Student: The site on holo-[acyl-carrier-protein] synthase from Paenibacillaceae is mostly a sheet of strands, with greasy side chains lying among charged ones. How does a 63-residue minibinder cover the first kind while accommodating the second?

The target is: MIIGIGLDVVEMERMARLLAGDTGRKFAERVLTAAELVHYAGMQPRRAVEFAAGRFAAKEAVVKAFGCGIGATVGFRDIELLPDPSGRPMCRLGADAWERLGLPEAGHSIHVAITHERKLAAATAIVETVNAG

The starting binder is: QSEYADRIFRRIYEKLKETGATPRALLLAGEAAFLIVAQKPDEPDESDFEYAEKLFKELEEKQ

The two are predicted to dock like this:
């Protein structure tokens, strides 16, 4: 059963400005998990901006699907999107975030897609309950 | 633009949830909503919603 949906759109130029300059590293560290930062650090500048924009949009979409915003219940670093073997982003939520949401991890699936068009990044998130669990 | 894409997406979702939409179909609906806004940053009107539904069905058929 679908219990929530979310969508978010981010301008890559705005993301590029946020990542530029002395405070950009701190911004990236606020948004990305340690594992995501490993991917980010190895990328060329253009790819790094696209990666960060996509992850930012995806994390915003995920919290919208849960019916909240980025904050004390679910923070940016509570949400991790790493590629699976096929290259699709796989979303995981930290155990503490599941607890704060009051939802069991075992009964839920999070589906995410990230798309780029023109100078925008977008992400869609779907949260469903899984009865076969 | 995010607000406009979200409005289109949720309108498609409201139609689809009565038919038992899958997560895959809903991800396609979100993509359709985004593509409309990427081409036209203005506030959406009824023709934008109708076009988004057409685009979603075209994307779904390619699956």
């Amino acid at each position: 059963m679908i219990i929530g949906i979310g969508l978010d759109v981010v301008e890559m130029e705005r993301m590029a400005r946020l990542l530029a300059g002395d405070t950009g590293r701190k911004f990236a560290e606020r948004v990305l998990t340690a594992a995501e930062l490993v991917h980010y650090a190895g990328m060329q500048p253009r790819r790094a901006v696209e990666f960060a924009a996509g992850r930012f949009a995806a994390k915003e979409a995920v919290v919208k699907a849960f019916g909240c915003g980025i904050g004390a219940t679910v923070g940016f670093r509570d949400i991790e999107l790493l590629p699976d073997p096929s290259g699709r982003p796989m979303c995981r939520l930290g155990a503490d975030a599941w607890e704060r949401l009051g939802l069991p991890e075992a009964g839920h699936s999070i589906h995410v897609a990230i798309t780029h068009e023109r100078k925008l990044a977008a992400a869609t998130a779907i949260v469903e309950t899984v009865n076969a669990g | 633009q995010s607000e406009y894409a979200d409005r289109i997406f949720r309108r498609i979702y409201e139609k689809l949830k009565e038919t038992g939409a899958t997560p895959r179909a809903l991800l396609l609906a979100g993509e359709a909503a985004f593509l409309i806004v990427a081409q036209k940053p203005d506030e959406p009107d009824e023709s934008d919603f109708e076009y988004a539904e057409k685009l979603f069905k075209e994307l779904e058929e390619k699956q």

Tutor: It begins with two helices against the sheet. From the first, Phe9, Arg10 and Tyr13 meet the target around Ile5, while Ser2 hydrogen-bonds to target Asp8 and the Val9 backbone. From the second, Leu26, Leu27 and Phe34 cover a stretch from target Ile126 to Val9. Every structure and verdict here comes from computation, not from measured affinity. Each round edits the reference, meaning the best binder so far.

Student: Would Phe9→Met, Phe34→Gln and Leu35→Pro be a step backward for this binder?

Tutor: Yes, predicted binding worsens greatly, and no reliable pose emerges. Phe9 had covered target Ile5, Gly6, Leu7 and Thr124, Phe34 a patch including Val9, Leu120 and Ala122, and Leu35 had touched Glu117. Both rings go while a proline enters a helix, so any of these edits could be responsible.

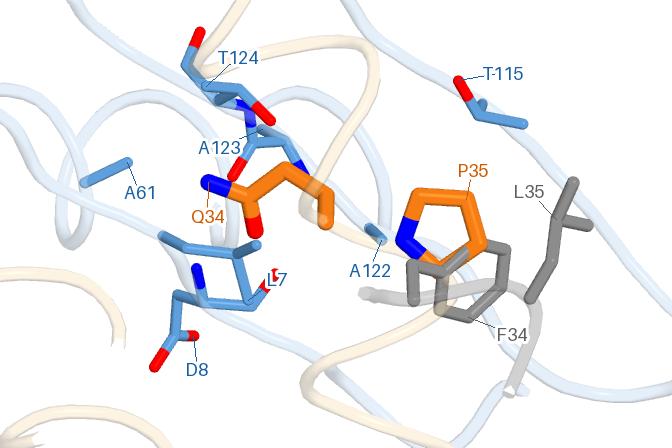
Phe34→Gln and Leu35→Pro are laid onto the earlier pose near target Leu7, Thr115 and Ala122, with old side chains gray, new ones orange and target residues blue. Each close-up shows one of several predicted models, with close polar atoms joined by dashes; the text counts only contacts that most of the models share.

Student: Is the combination of Arg10→Phe, Leu27→Val and Gln39→Met harmful or helpful?

Tutor: Very harmful, the prediction suggests, leaving the binder without a convincing placement. Phenylalanine lacks the donors of Arg10, which bonded to the target's Ile5 backbone. Valine may be too short for Leu27's place on target His111, Ala113 and Ile126. Gln39 only grazed target Arg118.

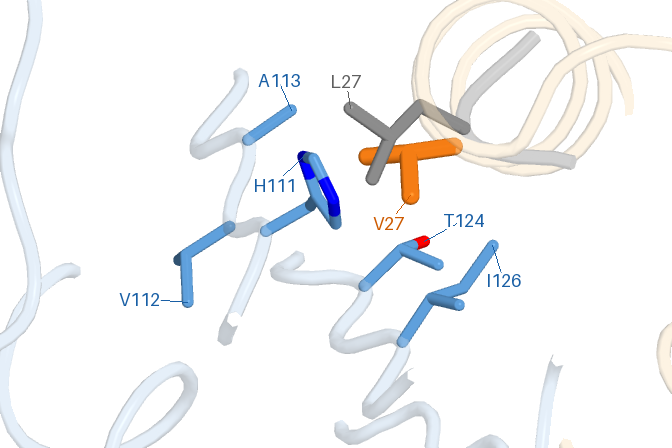
Leu27→Val is shown beside target His111, Ala113, Thr124 and Ile126.

Student: For binding to the target, is the variant with Pro23→Asn, Leu27→Trp and Ala38→Gln an upgrade or a downgrade?

Tutor: A large predicted downgrade, with no dependable pose to inspect. Pro23 had rested on target Ile2, His111 and Ile126, and Ala38 on Glu117. Both become polar, and tryptophan may overfill Leu27's spot, but the effects cannot be separated.

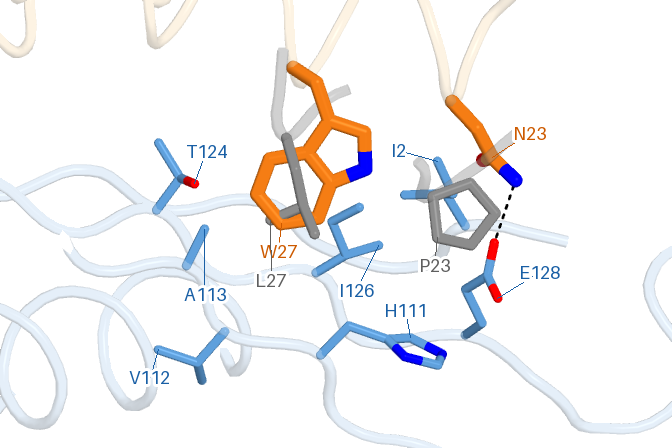
Leu27→Trp and Pro23→Asn are shown near target Ile2, His111 and Ile126.

Student: Would Lys40→His set the binder back?

Tutor: No, it is predicted to be a step forward, and it becomes the reference. Neither side chain at this loop position keeps steady contact with the target, so the contacts don't explain the gain.

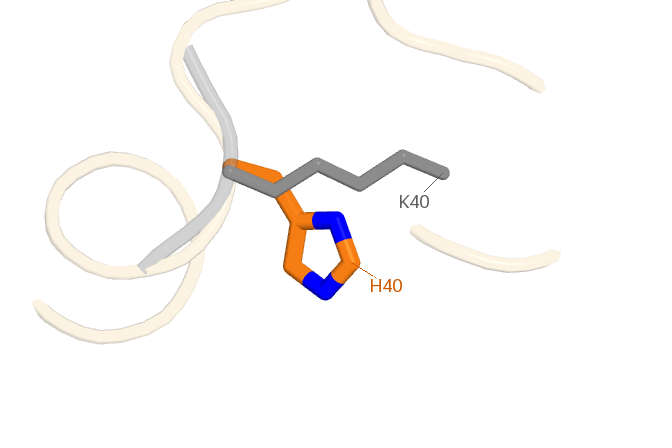
Lys40→His is shown with no target residue close enough to be drawn.

Student: Does Arg10→Met harm or help?

Tutor: It does great harm in the model. Methionine still lies against target Ile5 but cannot hydrogen-bond to its backbone. Binder Ser2 also lets go of target Val9, and Tyr13 of Ile2, although binder Asp6 gains a salt bridge with target Lys64. Arginine may help position the whole first helix.

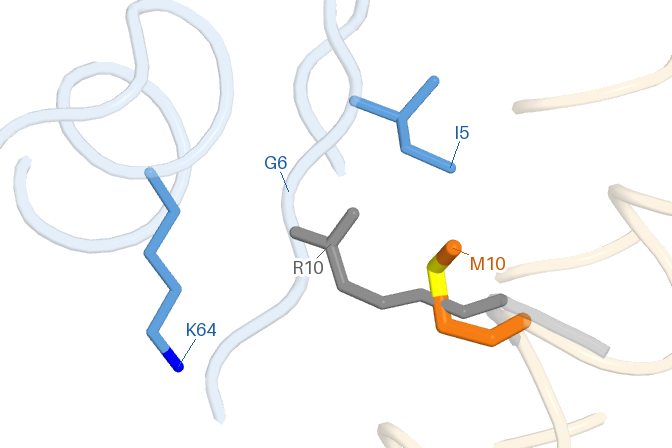
Arg10→Met is shown near target Ile5, Gly6 and Lys64.

Student: Are Ser2→Asn, Gly30→Ala and Glu31→Ala together an upgrade or a downgrade?

Tutor: A steep computed downgrade, and the pose becomes uncertain. Asparagine may not reproduce Ser2's hydrogen bonds to target Asp8 and Val9. Gly30 and Glu31 only brushed the sheet near target Thr124, though even a methyl group could crowd a place held by glycine. None is tested alone.

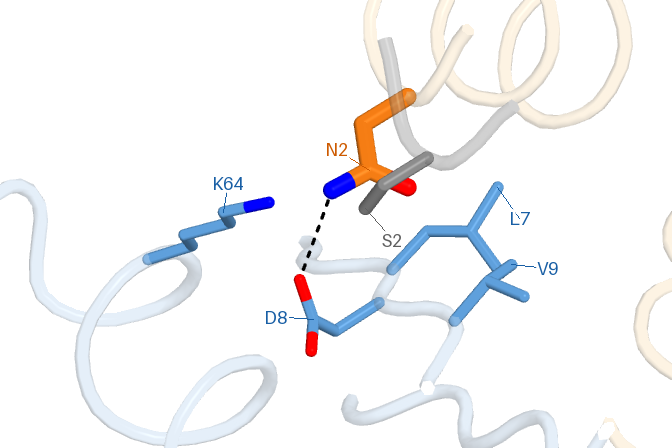
Ser2→Asn is shown near target Asp8, Val9 and Lys64.

Student: Would Gln39→Glu, Ser47→Ala and Phe49→Tyr be a step backward?

Tutor: No, the prediction improves, and all three are carried forward. Where Gln39 hardly reached target Arg118, the negative glutamate forms a salt bridge with it, though binder Ala38 slips off target Glu117. Positions 47 and 49, in the third helix, have no lasting target contact. The bridge is a plausible cause, but it is not isolated.

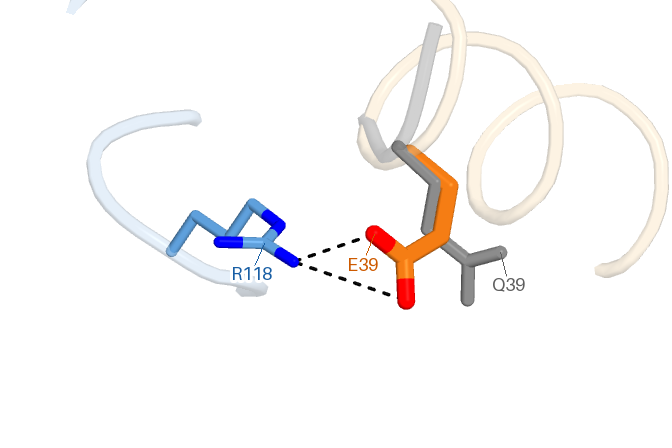
Gln39→Glu is shown beside target Arg118.

Student: Is it harmful or helpful to combine Phe9→Trp, Leu35→Arg and Glu39→Lys?

Tutor: Severely harmful to predicted binding. Trp9 keeps phenylalanine's partners and reaches target Ile126, and Arg35 turns a packing contact with target Glu117 into a salt bridge. But Lys39, now positive, loses the bridge to target Arg118, and binder Ser2 loses its bond to the Val9 backbone. New contacts need not add up to a better design.

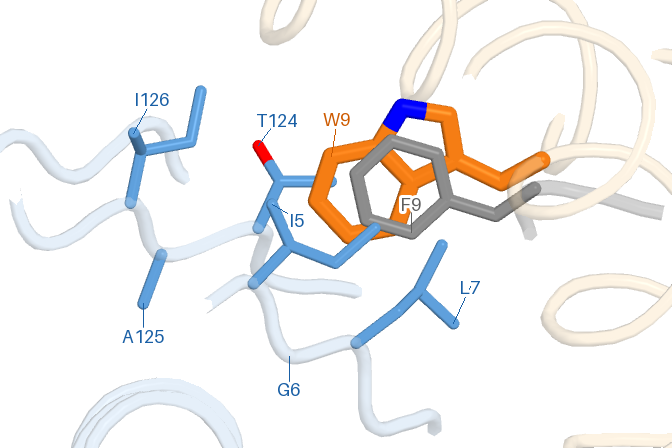
Phe9→Trp is shown against target Ile5, Leu7, Thr124 and Ile126.

Student: Is the variant with Pro23→Ala, Ile36→Val and Glu61→Ala an upgrade or a downgrade?

Tutor: A predicted upgrade, so it takes over as the reference. In the outgoing reference, Pro23 touches target Ile2, His111 and Glu128, whereas Ala23 sits on His111 and Ile126. A small, helix-friendly side chain may settle well there. Positions 36 and 61 make no steady contact before or after, yet could share the credit.

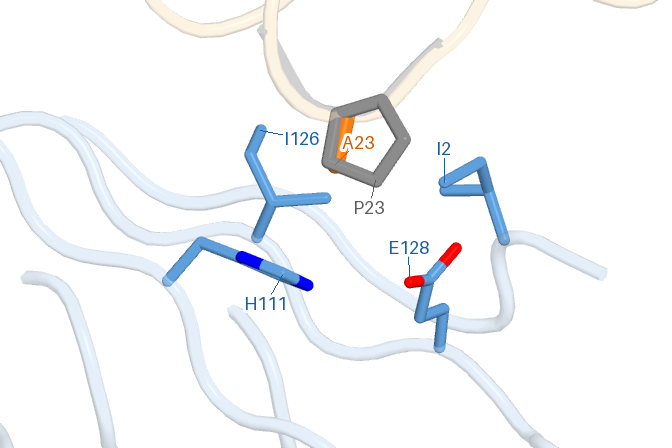
Pro23→Ala is shown near target Ile2, His111, Ile126 and Glu128.

Student: Would Ser2→His, Phe9→Tyr and Phe34→Leu move the binder backward?

Tutor: Yes, a long way, according to the model. His2 rests on target Val9 without serine's hydrogen bonds. Tyr9 keeps the old ring's partners, while Leu34 reaches only target Leu7 and Ala122, abandoning Val9, Thr115, Glu117 and Leu120. Binder Gln1, Leu27 and Leu35 lose contacts too.

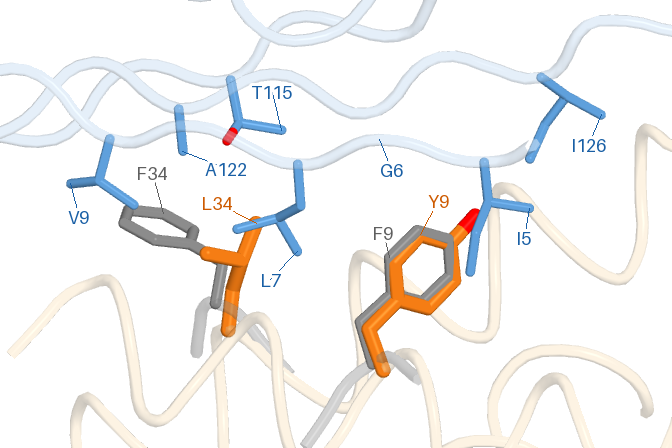
Phe9→Tyr and Phe34→Leu are shown near target Ile5, Leu7, Val9 and Ala122.

Student: Is Phe9→Tyr alone harmful or helpful?

Tutor: Harmful, as computed, though less so than that trio. The ring still covers target Ile5, Gly6, Leu7 and Thr124. Elsewhere, binder Ser2 gains packing on target Val9 and Leu35 leaves Glu117. The added hydroxyl finds no hydrogen bond to the target, so it may be a burden on this largely nonpolar patch.

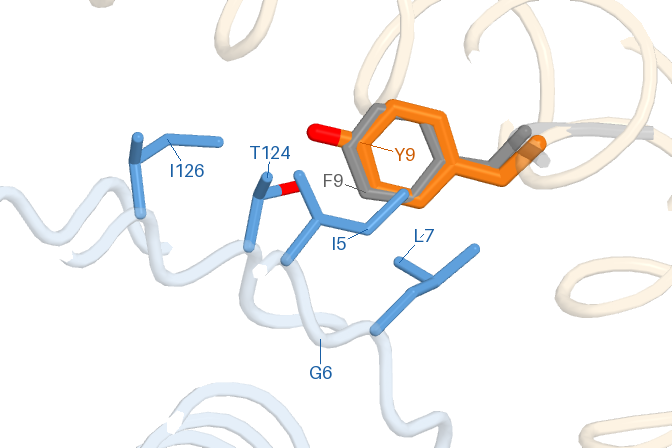
Phe9→Tyr is shown against target Ile5, Gly6, Leu7 and Thr124.

Student: Do Asp6→Asn, Tyr13→Pro and Glu31→Met make an upgrade or a downgrade?

Tutor: A major predicted downgrade, with no trustworthy pose. Asp6 only skimmed target Leu7, as Glu31 did Thr115 and Thr124, but Tyr13 lay on Ile2 and Ile5. Proline removes that ring and may kink the first helix, making it a suspect without clearing the others.

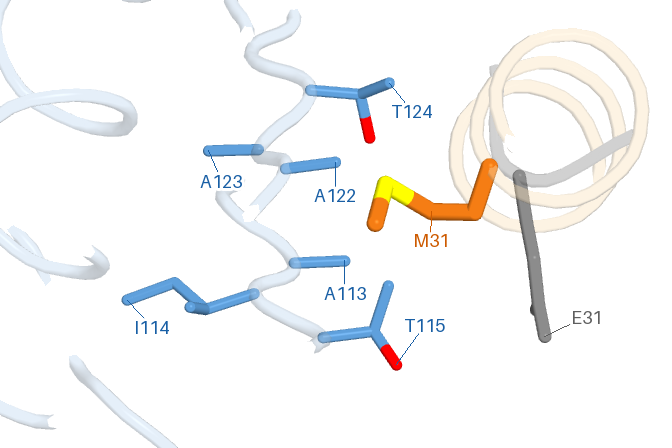
Glu31→Met is shown near target Ala113, Thr115 and Thr124.

Student: Would Tyr13→Phe, Ala23→Leu and Leu35→Tyr be a step backward?

Tutor: Yes, modelled binding falls sharply. Phe13 and Leu23 keep their predecessors' partners, but Tyr35 leaves target Glu117 and just grazes Thr115. Binder Leu27 loses target His111 and Val112, and Gln1 loses Leu120. Perhaps the bulkier residues at 23 and 35 lift the second helix.

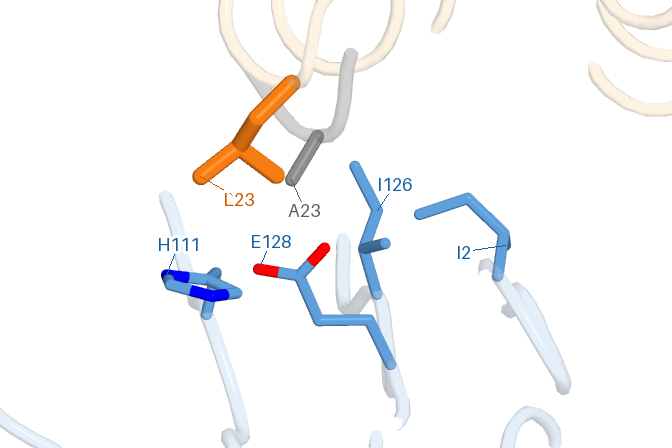
Ala23→Leu is shown near target His111 and Ile126.

Student: Are Phe9→Leu, Arg10→His and Phe34→Leu harmful or helpful as a set?

Tutor: Harmful, the model indicates. Leu9 holds target Ile5 and Leu7 but loses Gly6 and Thr124. His10 touches Ile5 without arginine's backbone bond, and Leu34 again reaches only Leu7 and Ala122. The smaller side chains seem to cover too little of the sheet.

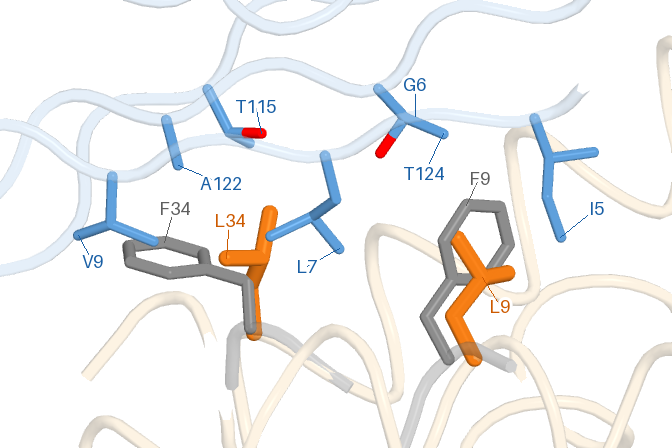
Phe34→Leu and Phe9→Leu are shown near target Ile5, Leu7, Val9 and Ala122.

Student: Is Phe34→Leu by itself an upgrade or a downgrade?

Tutor: A large downgrade in predicted binding. Leucine gives up target Val9, Thr115, Glu117 and Leu120, keeping Ala122 and adding Leu7. Binder Gln1, Ala5 and Phe9 also shed contacts, and binder Arg24 comes near the like-charged target Arg88. The broad ring probably helps seat both helices. Why the previous round's set suffers less is unclear from the contacts.

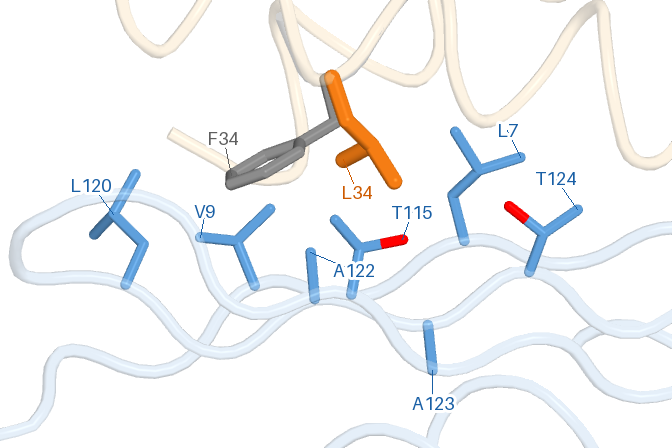
Phe34→Leu is shown among target Leu7, Val9, Thr115, Leu120 and Ala122.

Student: Would Phe34→Trp be a step backward?

Tutor: Yes, the prediction worsens, though less than with leucine alone. Tryptophan gains a hydrogen bond to target Thr115 and keeps Glu117 and Ala122, but loses Val9 and Leu120, and binder Gln1 also leaves Leu120. Both replacements miss those greasy residues, which suggests that shape matters more than size alone.

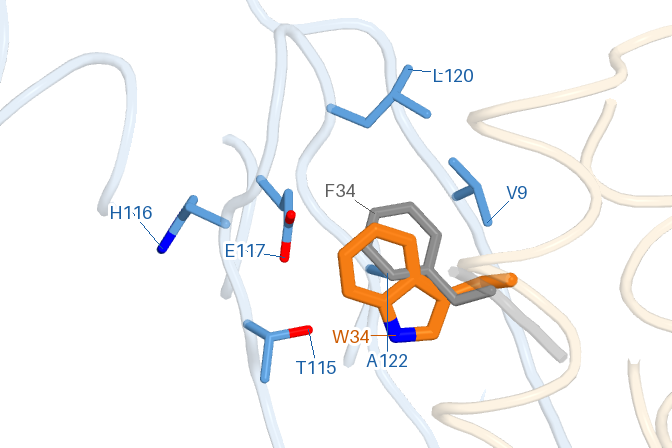
Phe34→Trp is shown among target Val9, Thr115, Glu117, Leu120 and Ala122.

Student: Do Leu26→Met, Leu27→His and Glu31→Thr harm or help?

Tutor: They are expected to harm binding badly. Met26 keeps target Ile126 but loses Ile2, and Thr31 loses glutamate's faint contacts. His27 retains leucine's partners and adds a hydrogen bond to target Thr124, while binder Gln1, Ala5 and Ala23 lose packing. Burying a polar ring may cost more than that bond repays, though the other edits cloud the reading.

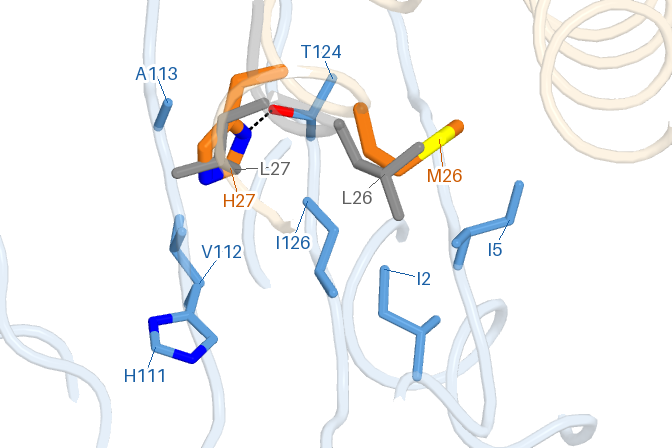
Leu27→His and Leu26→Met are shown near target Ile2, His111, Thr124 and Ile126.

Student: Is Asp6→Glu an upgrade or a downgrade?

Tutor: Neither; the prediction makes it a sideways move, and the reference stays. Aspartate scarcely met target Leu7, while the longer glutamate lies against it and forms a salt bridge with Lys64. But it also nears the negative target Asp8, and binder Arg10 loses its bond to the Ile5 backbone. Gains and losses may cancel.

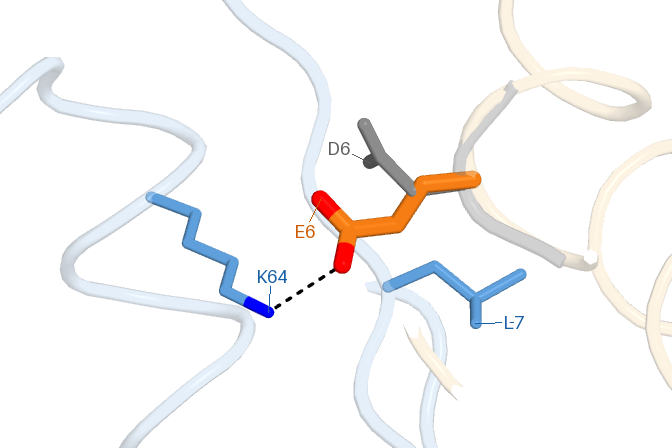
Asp6→Glu is shown beside target Leu7 and Lys64.

Student: Which design comes out best overall?

Tutor: The one carrying Pro23→Ala, Ile36→Val, Gln39→Glu, Lys40→His, Ser47→Ala, Phe49→Tyr and Glu61→Ala. It is predicted to bind far better than the start, with a confidently modelled interface.

Its sequence is: QSEYADRIFRRIYEKLKETGATARALLLAGEAAFLVVAEHPDEPDEADYEYAEKLFKELEAKQ

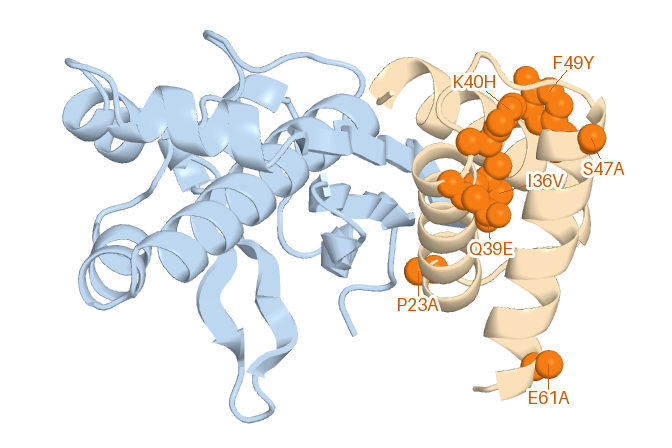
The final complex shows the target in pale blue, the binder in pale orange and side chains that differ from the start as orange spheres.

Student: So what does this target want from a binder?

Tutor: The predictions favor a close-fitting nonpolar center. The clearest preferences are phenylalanine at binder position 9, over target Ile5 and Leu7, phenylalanine at 34, reaching Val9 and Leu120, and arginine at 10, beside the Ile5 backbone. Each has support from single edits.

Grouped edits give weaker support for leucines at 26 and 27 over target Ile126, a ring at 13 over Ile2 and Ile5, and a small residue at 23. At the edges, they favor Ser2 bonding to target Asp8 and Val9, and an acidic residue at 39 facing Arg118.

The predictions discourage resizing the central rings, adding polar groups to the greasy patches and, more tentatively, putting proline within the contacting helices. Above all, they warn against buying a new hydrogen bond or salt bridge at the expense of the existing fit.